Scientist: The target is the organic hydroperoxide resistance protein OhrA, from Bacillales.

Target sequence: MSDILYTSTVTAVGGRERKVQSSDGVINLETVLPGSQREESEKATNPEQLFAAAYAACFDSALQIVASKEQVKFDSEVTANVGISEEDEGYRLAIHLQVKGNNIEKSQLEDFVQKANQIWPYSEEKRANMDFTIEVQ

Starting minibinder sequence: SSSSPSEEAQAIALRVMAMMLAAVKLAKAFLEKKKKNGGGDDDDDDDDDDELLLKIQKAIMDEALDILENNPEAMKFFKEMMS

Computed backbone of the complex, before any changes:
């Protein structure tokens, strides 16, 4: 680790007080256990929710970077669906993105999505080990 | 190890959750800064910030996936949480 690019501290607390917290206090979310009798609340989250949020936000930033370099402004909306698929070889992470835009032609949005997919923040090796699909709406 | 496999898998899954949330926070901060600075209207100095963001996101996302790939019990935990 000769060069530290980014440092952030987020702590996961188990037991009765299950939460995910950042040291700066911006993130402070309760988590729920699988099969728990606790009803859902707006404060509780789970791994699927956080994965979906991360993929949606990261892809949206890549999409806006692509648009910015071509000097196009548009309003983007990225929805992510994350799940675990069962395969003969075990389990795989399934990620489905749905992209829509305002003030942009669909064909241009499709072009931007394809370019953003090429700069998406993971390696080709990791991409090959997941079910990753993108739908332009 | 001193903890049960289920507890280790859960702790690993929670650590990955924390990494995902950090990626969300970073992406949102970047997008807000880009909007306030005039987004596509500024000169080319934004390119260094773009490249830094993508590099950090890649590091976070690749590491999170490595952790999960090397800990199949954590992936099973995700499936159970979805049921």
């Amino acid at each position: 680790m000769s060069d530290i690019l980014y440092t952030s501290t987020v702590t996961a607390v188990g037991g009765r007080e299950r939460k995910v917290q950042s040291s700066d206090g911006v993130i402070n979310l309760e988590t729920v256990l699988p099969g728990s009798q606790r009803e859902e609340s707006e404060k509780a989250t789970n791994p699927e929710q956080l994965f979906a949020a991360a993929y949606a936000a990261c892809f949206d930033s890549a999409l806006q970077i692509v648009a910015s370099k071509e000097q196009v402004k548009f309003d983007s909306e990225v929805t992510a669906n994350v799940g675990i698929s069962e395969e003969d070889e075990g389990y795989r992470l399934a990620i489905h993105l749905q992209v829509k835009g305002n003030n942009i032609e669909k064909s241009q949005l499709e072009d931007f999505v394809q370019k953003a997919n090429q700069i998406w923040p993971y390696s080709e090796e990791k991409r090959a080990n997941m079910d990753f699909t993108i739908e332009v709406q | 190890s001193s903890s049960s496999p289920s507890e280790e898998a859960q702790a690993i899954a929670l650590r990955v959750m924390a990494m995902m949330l950090a990626a969300v926070k970073l992406a949102k901060a970047f997008l807000e800064k880009k909007k306030k600075n005039g987004g596509g209207d500024d000169d080319d100095d934004d390119d260094d910030d773009d490249e830094l963001l993508l590099k950090i996101q890649k590091a976070i996302m690749d590491e999170a996936l490595d952790i999960l790939e090397n800990n199949p019990e954590a992936m099973k935990f995700f499936k159970e949480m979805m049921s």

All structures and effects on binding here are computed, not measured.

What happens with M to G at position 61 of the binder?

Colleague: That is predicted to diminish binding sharply. M61, in the binder's second helix, rests against the target's A54 and Y55, and with glycine no reliable pose emerges. Glycine removes the nonpolar side chain and favors helices poorly, so both packing and fold may suffer. The starting design remains the running best.

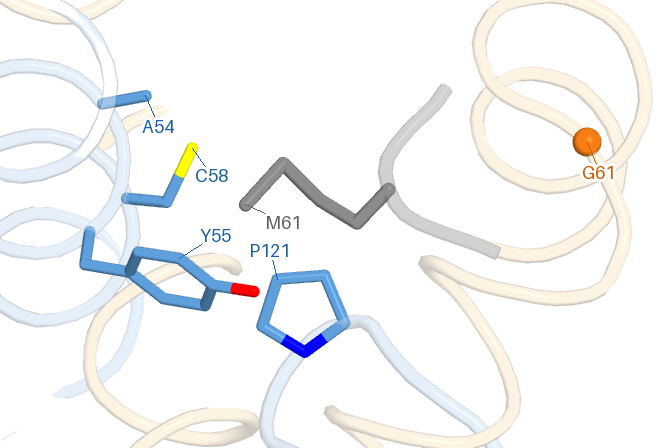
M to G at binder position 61, overlaid on the earlier pose near target A54, Y55, C58 and P121, with the old side chain gray, the new orange and target residues blue. The close-ups each come from a single predicted structure, whose polar contacts are dashed; the description keeps to bonds found in a majority of the models.

Scientist: What about V to A at position 24, A to E at 29 and L to R at 52, together?

Colleague: This variant is predicted to bind better and becomes the running best. In the first helix, V24 touches the target's A53, A54 and A57, while alanine keeps only A53. Binder A27 gains contact with target C58, and binder M82 with target P47, perhaps because the helices settle differently. Position 52 has no lasting contact either way, and the new E29 sits near a like charge, target D24. No single mutation can take the credit.

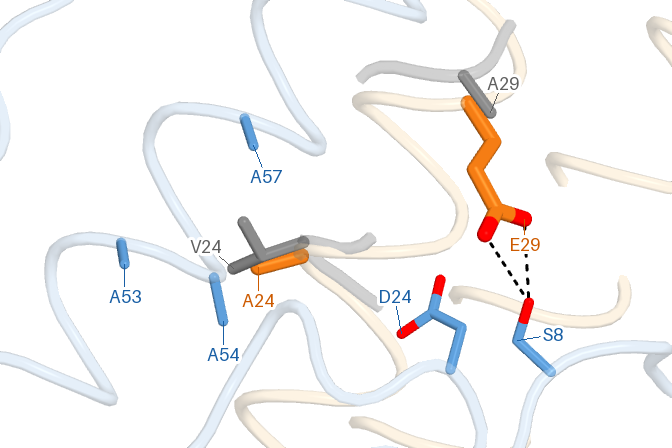
V to A at binder position 24 and A to E at 29, with target D24, A53, A54 and A57.

Scientist: And Q to Y at position 10?

Colleague: The prediction is worse binding, so Q10 stays. In the running best this first-helix glutamine only grazes the target's L33, and the tyrosine variant has no dependable pose. The ring may be hard to accommodate, but so faint a contact explains little.

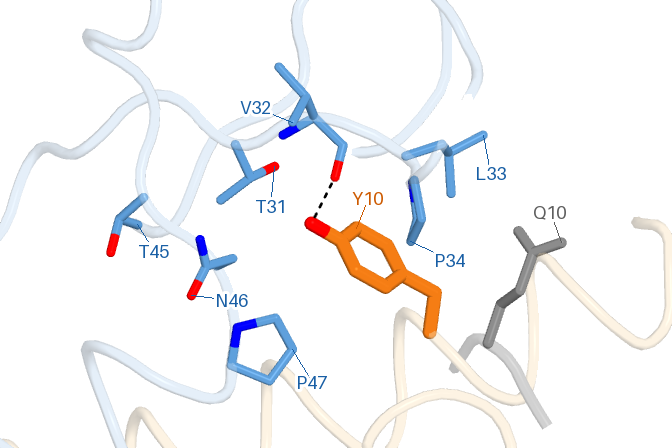
Q to Y at binder position 10, near target T31, L33 and P34.

Scientist: How does K to F at position 79 fare?

Colleague: It is predicted to be very damaging and is dropped. From the third helix, K79 lies against the target's I84 and Y91 and forms a salt bridge with E86. With phenylalanine, the binder cannot be placed confidently. Lysine offers a flexible nonpolar stem with a charged tip, which a rigid ring probably cannot imitate.

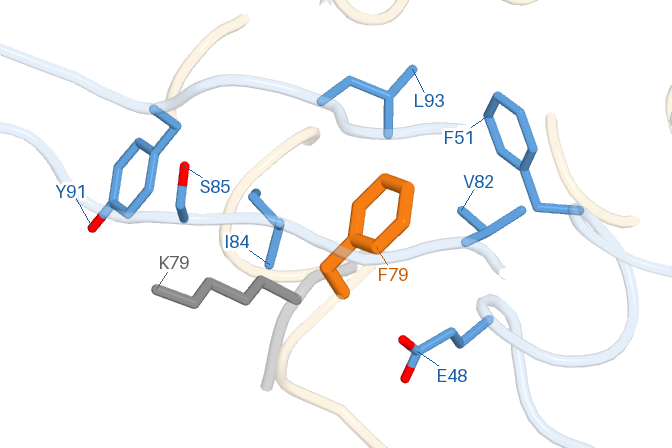
K to F at binder position 79, with target I84, S85 and Y91.

Scientist: What does L to Y at position 14 do?

Colleague: It is predicted to be tolerated, with no real gain, so the running best stands. L14, in the first helix, touches the target's T31. Tyrosine keeps that and reaches A12 and R18, while binder D62 gains a hydrogen bond to the backbone of target S123. Extra contacts need not improve a design.

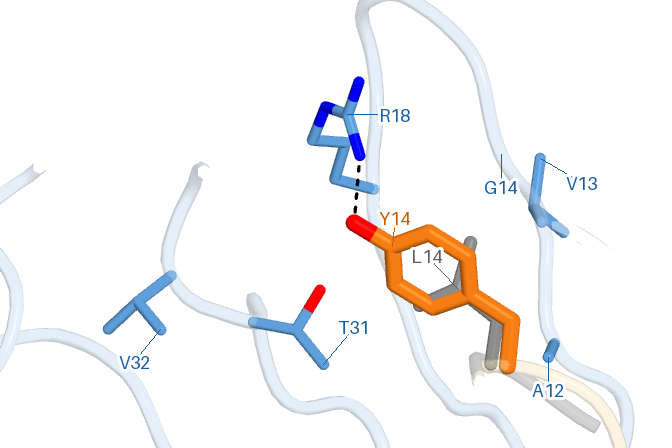
L to Y at binder position 14, with target A12, R18 and T31.

Scientist: And the same mutation, L to Y, at position 53?

Colleague: That is predicted to boost binding, and it is carried forward. Leucine, in the second helix, hardly reaches the target's S61 and I65. Tyrosine packs against both and hydrogen bonds to S61. Its ring and hydroxyl seem to suit this mixed nonpolar and polar patch, even though binder Q57 loses its own hydrogen bond to S61 and binder K79 its contact with target I84.

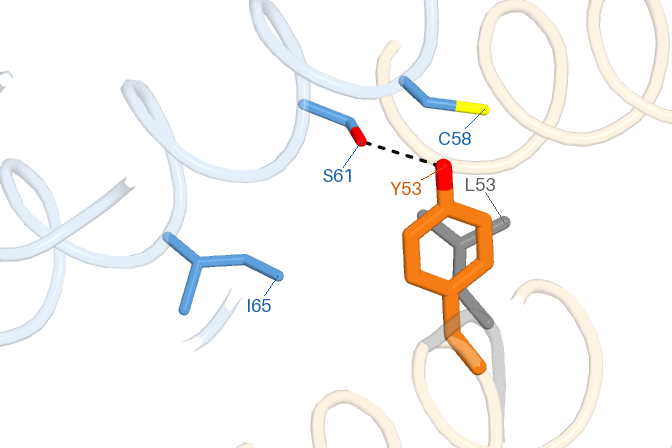
L to Y at binder position 53, with target C58, S61 and I65.

Scientist: What about G to E at position 38?

Colleague: Predicted binding is about the same, and the mutation is not kept. Glycine, at the end of the first helix, brushes the target's K73, whereas glutamate leans on it and forms a salt bridge. The pair may be too exposed to water to add much.

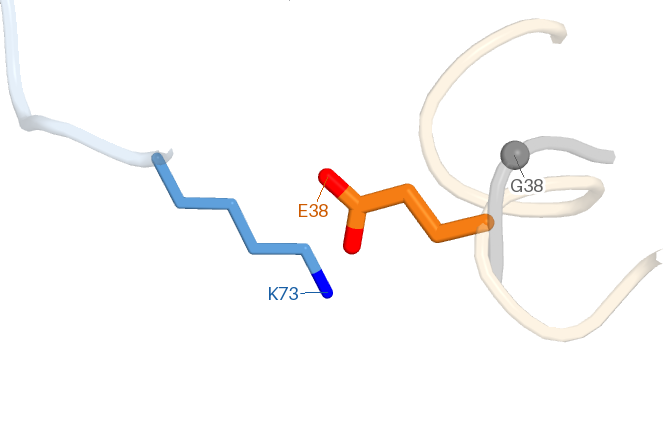
G to E at binder position 38, with target K73.

Scientist: Suppose we take K to A at position 25.

Colleague: The variant is predicted to bind much worse, so lysine stays. K25, in the first helix, contacts the target's S22 and I27 and pairs with D24. Alanine only skims the target's V10 and I27, and binder A22 loses contact with V10. Losing both reach and positive charge plausibly outweighs the relief of binder E29 no longer sitting near target D24.

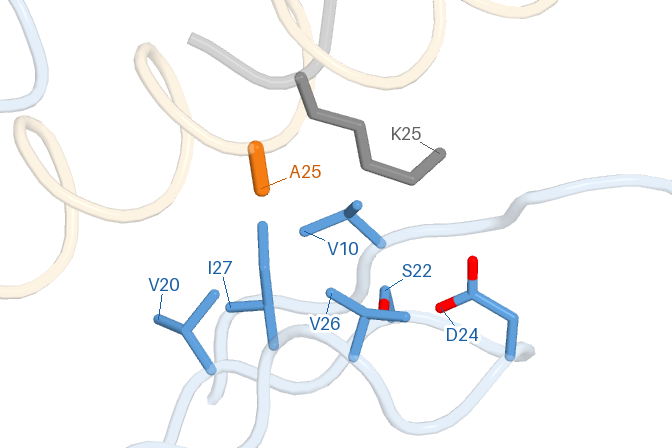
K to A at binder position 25, with target V10, S22, D24 and I27.

Scientist: And K to E at position 34?

Colleague: A large drop in binding is predicted, and the running best is unchanged. K34, late in the first helix, rests on the target's I65, while glutamate yields no trustworthy pose. The shorter side chain may cover I65 poorly, or its charge may disturb a binder already rich in aspartates. The contact alone cannot decide between these.

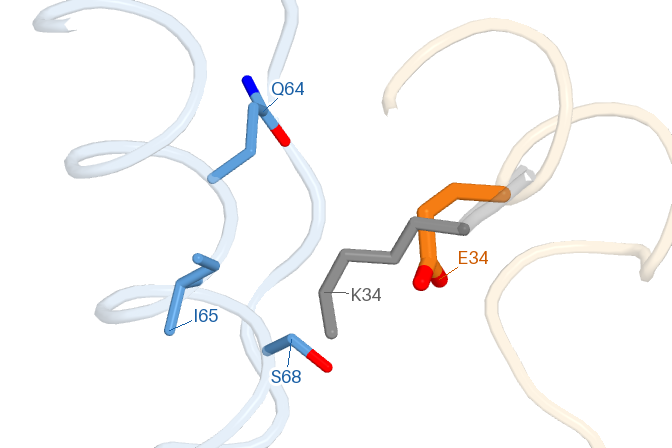
K to E at binder position 34, with target Q64, I65 and S68.

Scientist: What about L to Q at position 14?

Colleague: That is predicted to be neutral and is left behind. Leucine's packing against the target's T31 gives way to glancing contacts with T31, R18 and A12 through G14. Binder K25 picks up target S8, and binder M17 loses target N46. With tyrosine also tolerated, this position looks permissive.

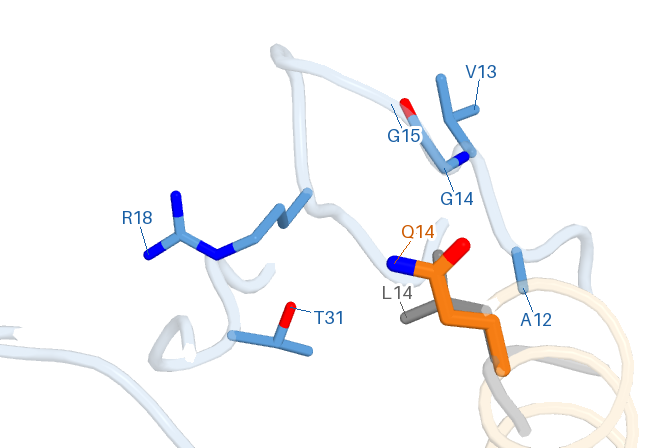
L to Q at binder position 14, with target A12, G14, R18 and T31.

Scientist: How about F to M at position 78?

Colleague: It is predicted to be advantageous, giving a new running best. Both side chains reach from the third helix to the target's P47, F51 and I84. The new contacts lie elsewhere: binder K25 with target S8, binder Y53 with target L5, and binder L65 with target M130. Flexible methionine may fill the same nonpolar site while letting the rest sit more snugly.

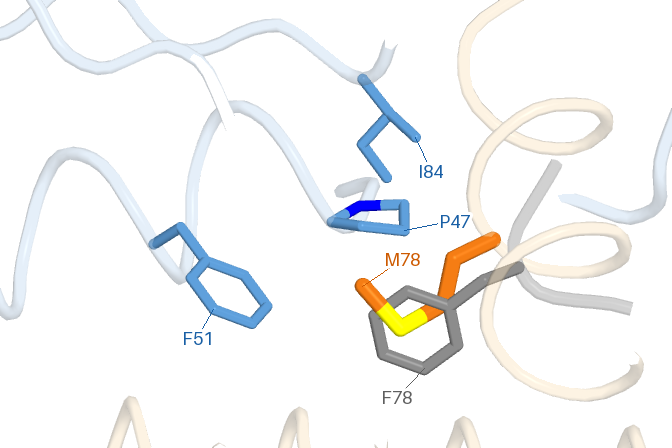
F to M at binder position 78, with target P47, F51 and I84.

Scientist: And D to N at position 66?

Colleague: Little changes in predicted binding, so aspartate remains. The salt bridge from D66, in the second helix, to the target's K126 becomes a hydrogen bond, and binder K25 loses touch with target S22. A neutral polar partner appears sufficient here.

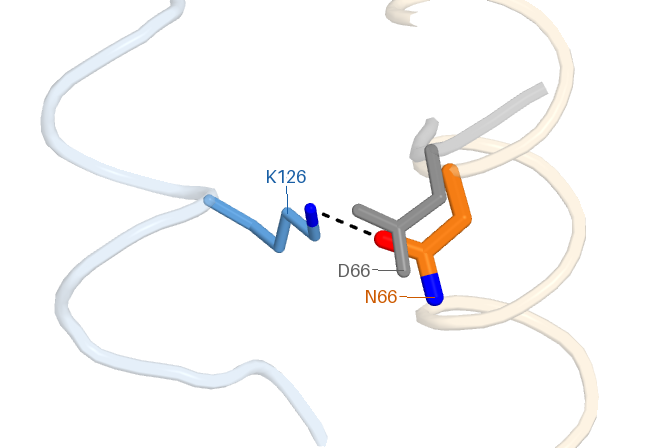
D to N at binder position 66, with target K126.

Scientist: What if we combine L to Y at position 14, A to E at 18, G to E at 38 and M to L at 78?

Colleague: Together they are predicted to boost binding, and all are carried forward. The pose shifts. Positions 14 and 18 lose their hold on the target's T31 and V10, respectively. E38 keeps glycine's backbone hydrogen bond to target K73 and adds packing there. L78 retains the target's P47 and F51 but not I84. Binder M17 trades target T31 and N46 for T45, and binder L21 leaves target V10.

Scientist: Which mutation is responsible?

Colleague: That can't be separated. Y14 and E38 are each neutral alone in an earlier background, the other two are never isolated, and the contacts offer no clear explanation.

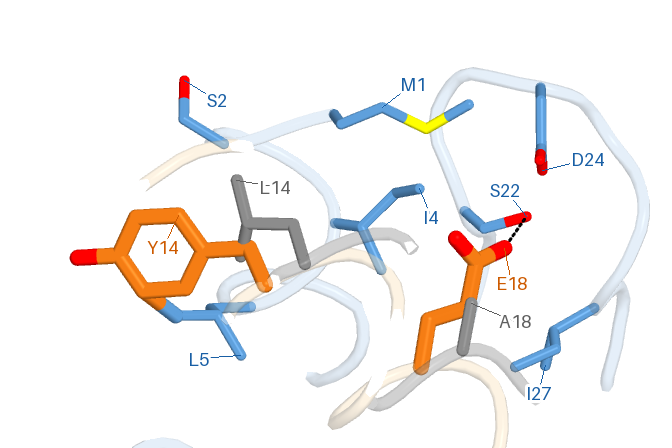
A to E at binder position 18 and L to Y at 14, with target residues including L5, S22, D24 and I27.

Scientist: What does K to T at position 79 do?

Colleague: It is predicted to diminish binding greatly and is discarded. Lysine now packs against the target's I84 and Y91, and threonine keeps only I84. The pose moves: binder Q10 and Y14 gain contacts with target R18, and Y14 with T31, but binder M17 loses target T45 and binder M75 loses target R92. Given the phenylalanine result too, length and flexibility seem important here. Charge may contribute, though the running best no longer shows the E86 salt bridge.

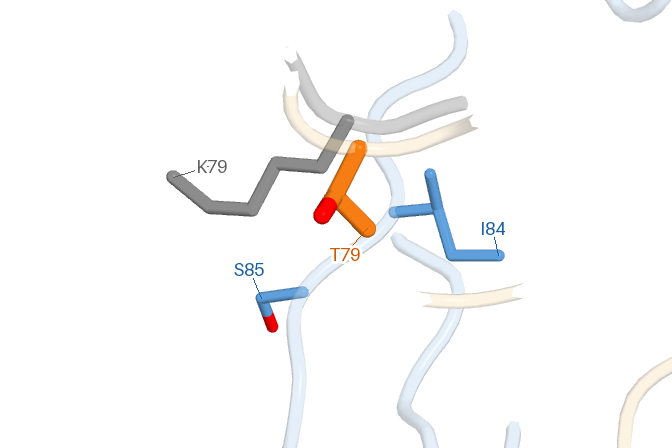
K to T at binder position 79, with the old binder overlaid on the new pose beside target I84 and S85.

Scientist: And A to F at position 24?

Colleague: The variant is predicted to bind about as well, so alanine stays. The ring adds the target's A57 to the existing A53 contact, while the pose adjusts and binder M17 loses target T45. This alanine-rich surface apparently accepts a large side chain too, so smallness alone may not explain the earlier gain involving this position.

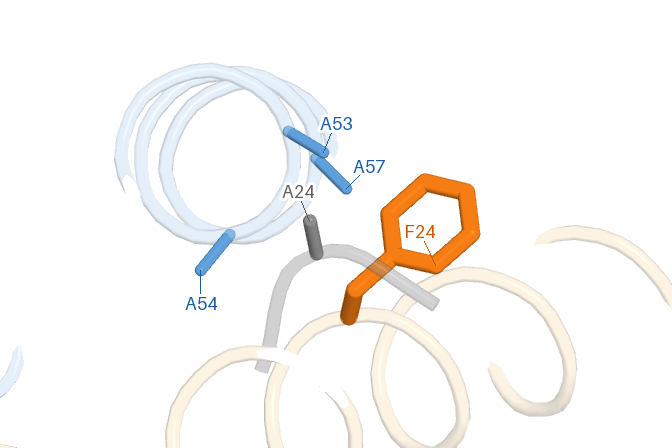
A to F at binder position 24, with target A53, A54 and A57.

Scientist: What about D to T at position 62?

Colleague: It is predicted to be tolerated without benefit and is not adopted. Aspartate, in the second helix, grazes the target's S123 and K126, and threonine grazes R127 instead. As the pose shifts, binder L65 and D66 swap target K126 for R127, binder E69 also pairs with R127, and binder M17 loses target T45. One positive partner seems to stand in for another.

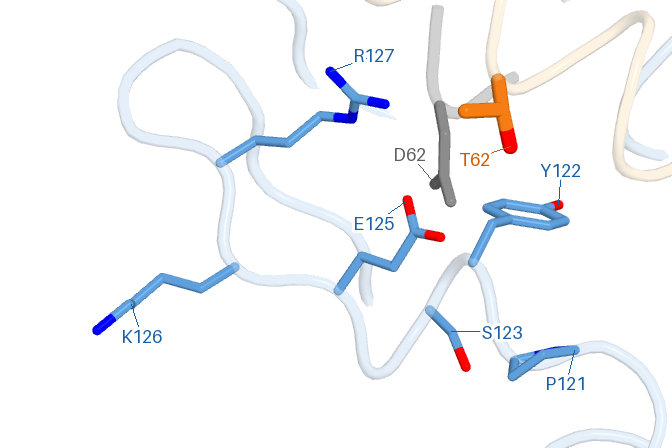
D to T at binder position 62, with target S123, K126 and R127.

Scientist: How does L to Q at position 68 fare?

Colleague: Much worse binding is predicted, so leucine is retained. L68, in the second helix, packs against the target's F51, whereas glutamine barely reaches F51 and L93. The pose shifts, binder L78 also loses F51, and binder M17 and M75 lose target T45 and R92. Binder L21 and K25 gain contacts with target V20 and D24, but binder E29 again nears that like charge. A polar amide probably disrupts the nonpolar cluster around F51.

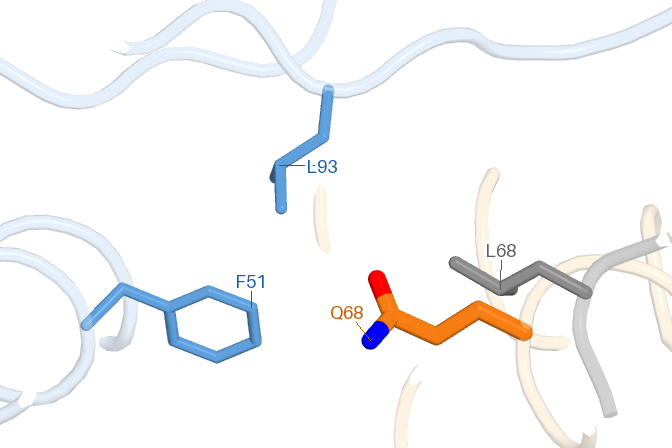
L to Q at binder position 68, with target F51 and L93.

Scientist: And Y to L at position 14, E to Q at 18, K to A at 25 and K to P at 58?

Colleague: That combination is predicted to be severely damaging and is not kept. In the running best, positions 14, 18 and 25 have no persistent target contact, while K58 rests on the target's Y122. The variant has no credible pose. Proline could break the second helix, and alanine at 25 is harmful in an earlier background, but neither can be singled out.

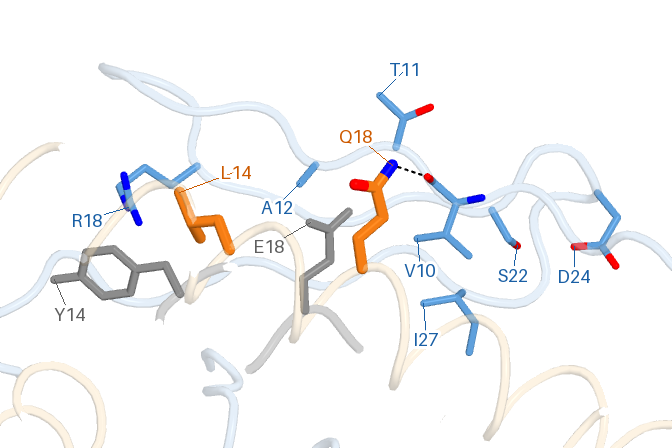
E to Q at binder position 18 and Y to L at 14, with target V10, A12, R18 and D24.

Scientist: Which design is best overall?

Colleague: The one that combines Y14, E18, E38 and L78 with the earlier A24, E29, R52 and Y53. It is predicted to bind far better than the start, with a confidently modelled interface.

Its sequence is: SSSSPSEEAQAIAYRVMEMMLAAAKLAKEFLEKKKKNEGGDDDDDDDDDDERYLKIQKAIMDEALDILENNPEAMKFLKEMMS

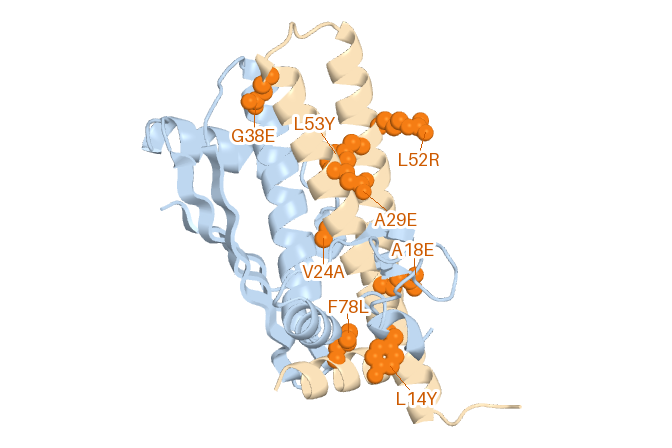
The final complex, with the target pale blue, the binder pale orange and side chains that differ from the start as orange spheres.

Scientist: So what does this target want from a binder?

Colleague: The predictions favor nonpolar coverage of the target's P47, L50, F51, A54 and Y55, supplied by binder V16, M17, M20, L21, M61, L68 and L78. At position 78, a nonaromatic side chain appears preferable to phenylalanine. They also favor tyrosine at binder position 53, meeting target S61 and I65, and long, flexible lysines at 34 and 79, against target I65 and against I84 and Y91, respectively. Lysine at 25 is worth keeping, although its contacts vary with the pose.

Binder D66 and E69 pair with target K126, though a neutral amide serves at 66, and positions 14, 24, 38 and 62 allow some variety. The predictions argue against glycine at 61, glutamine at 68, tyrosine at 10, and replacing those lysines with short, aromatic or acidic side chains. Proline within a contacting helix is also a likely risk.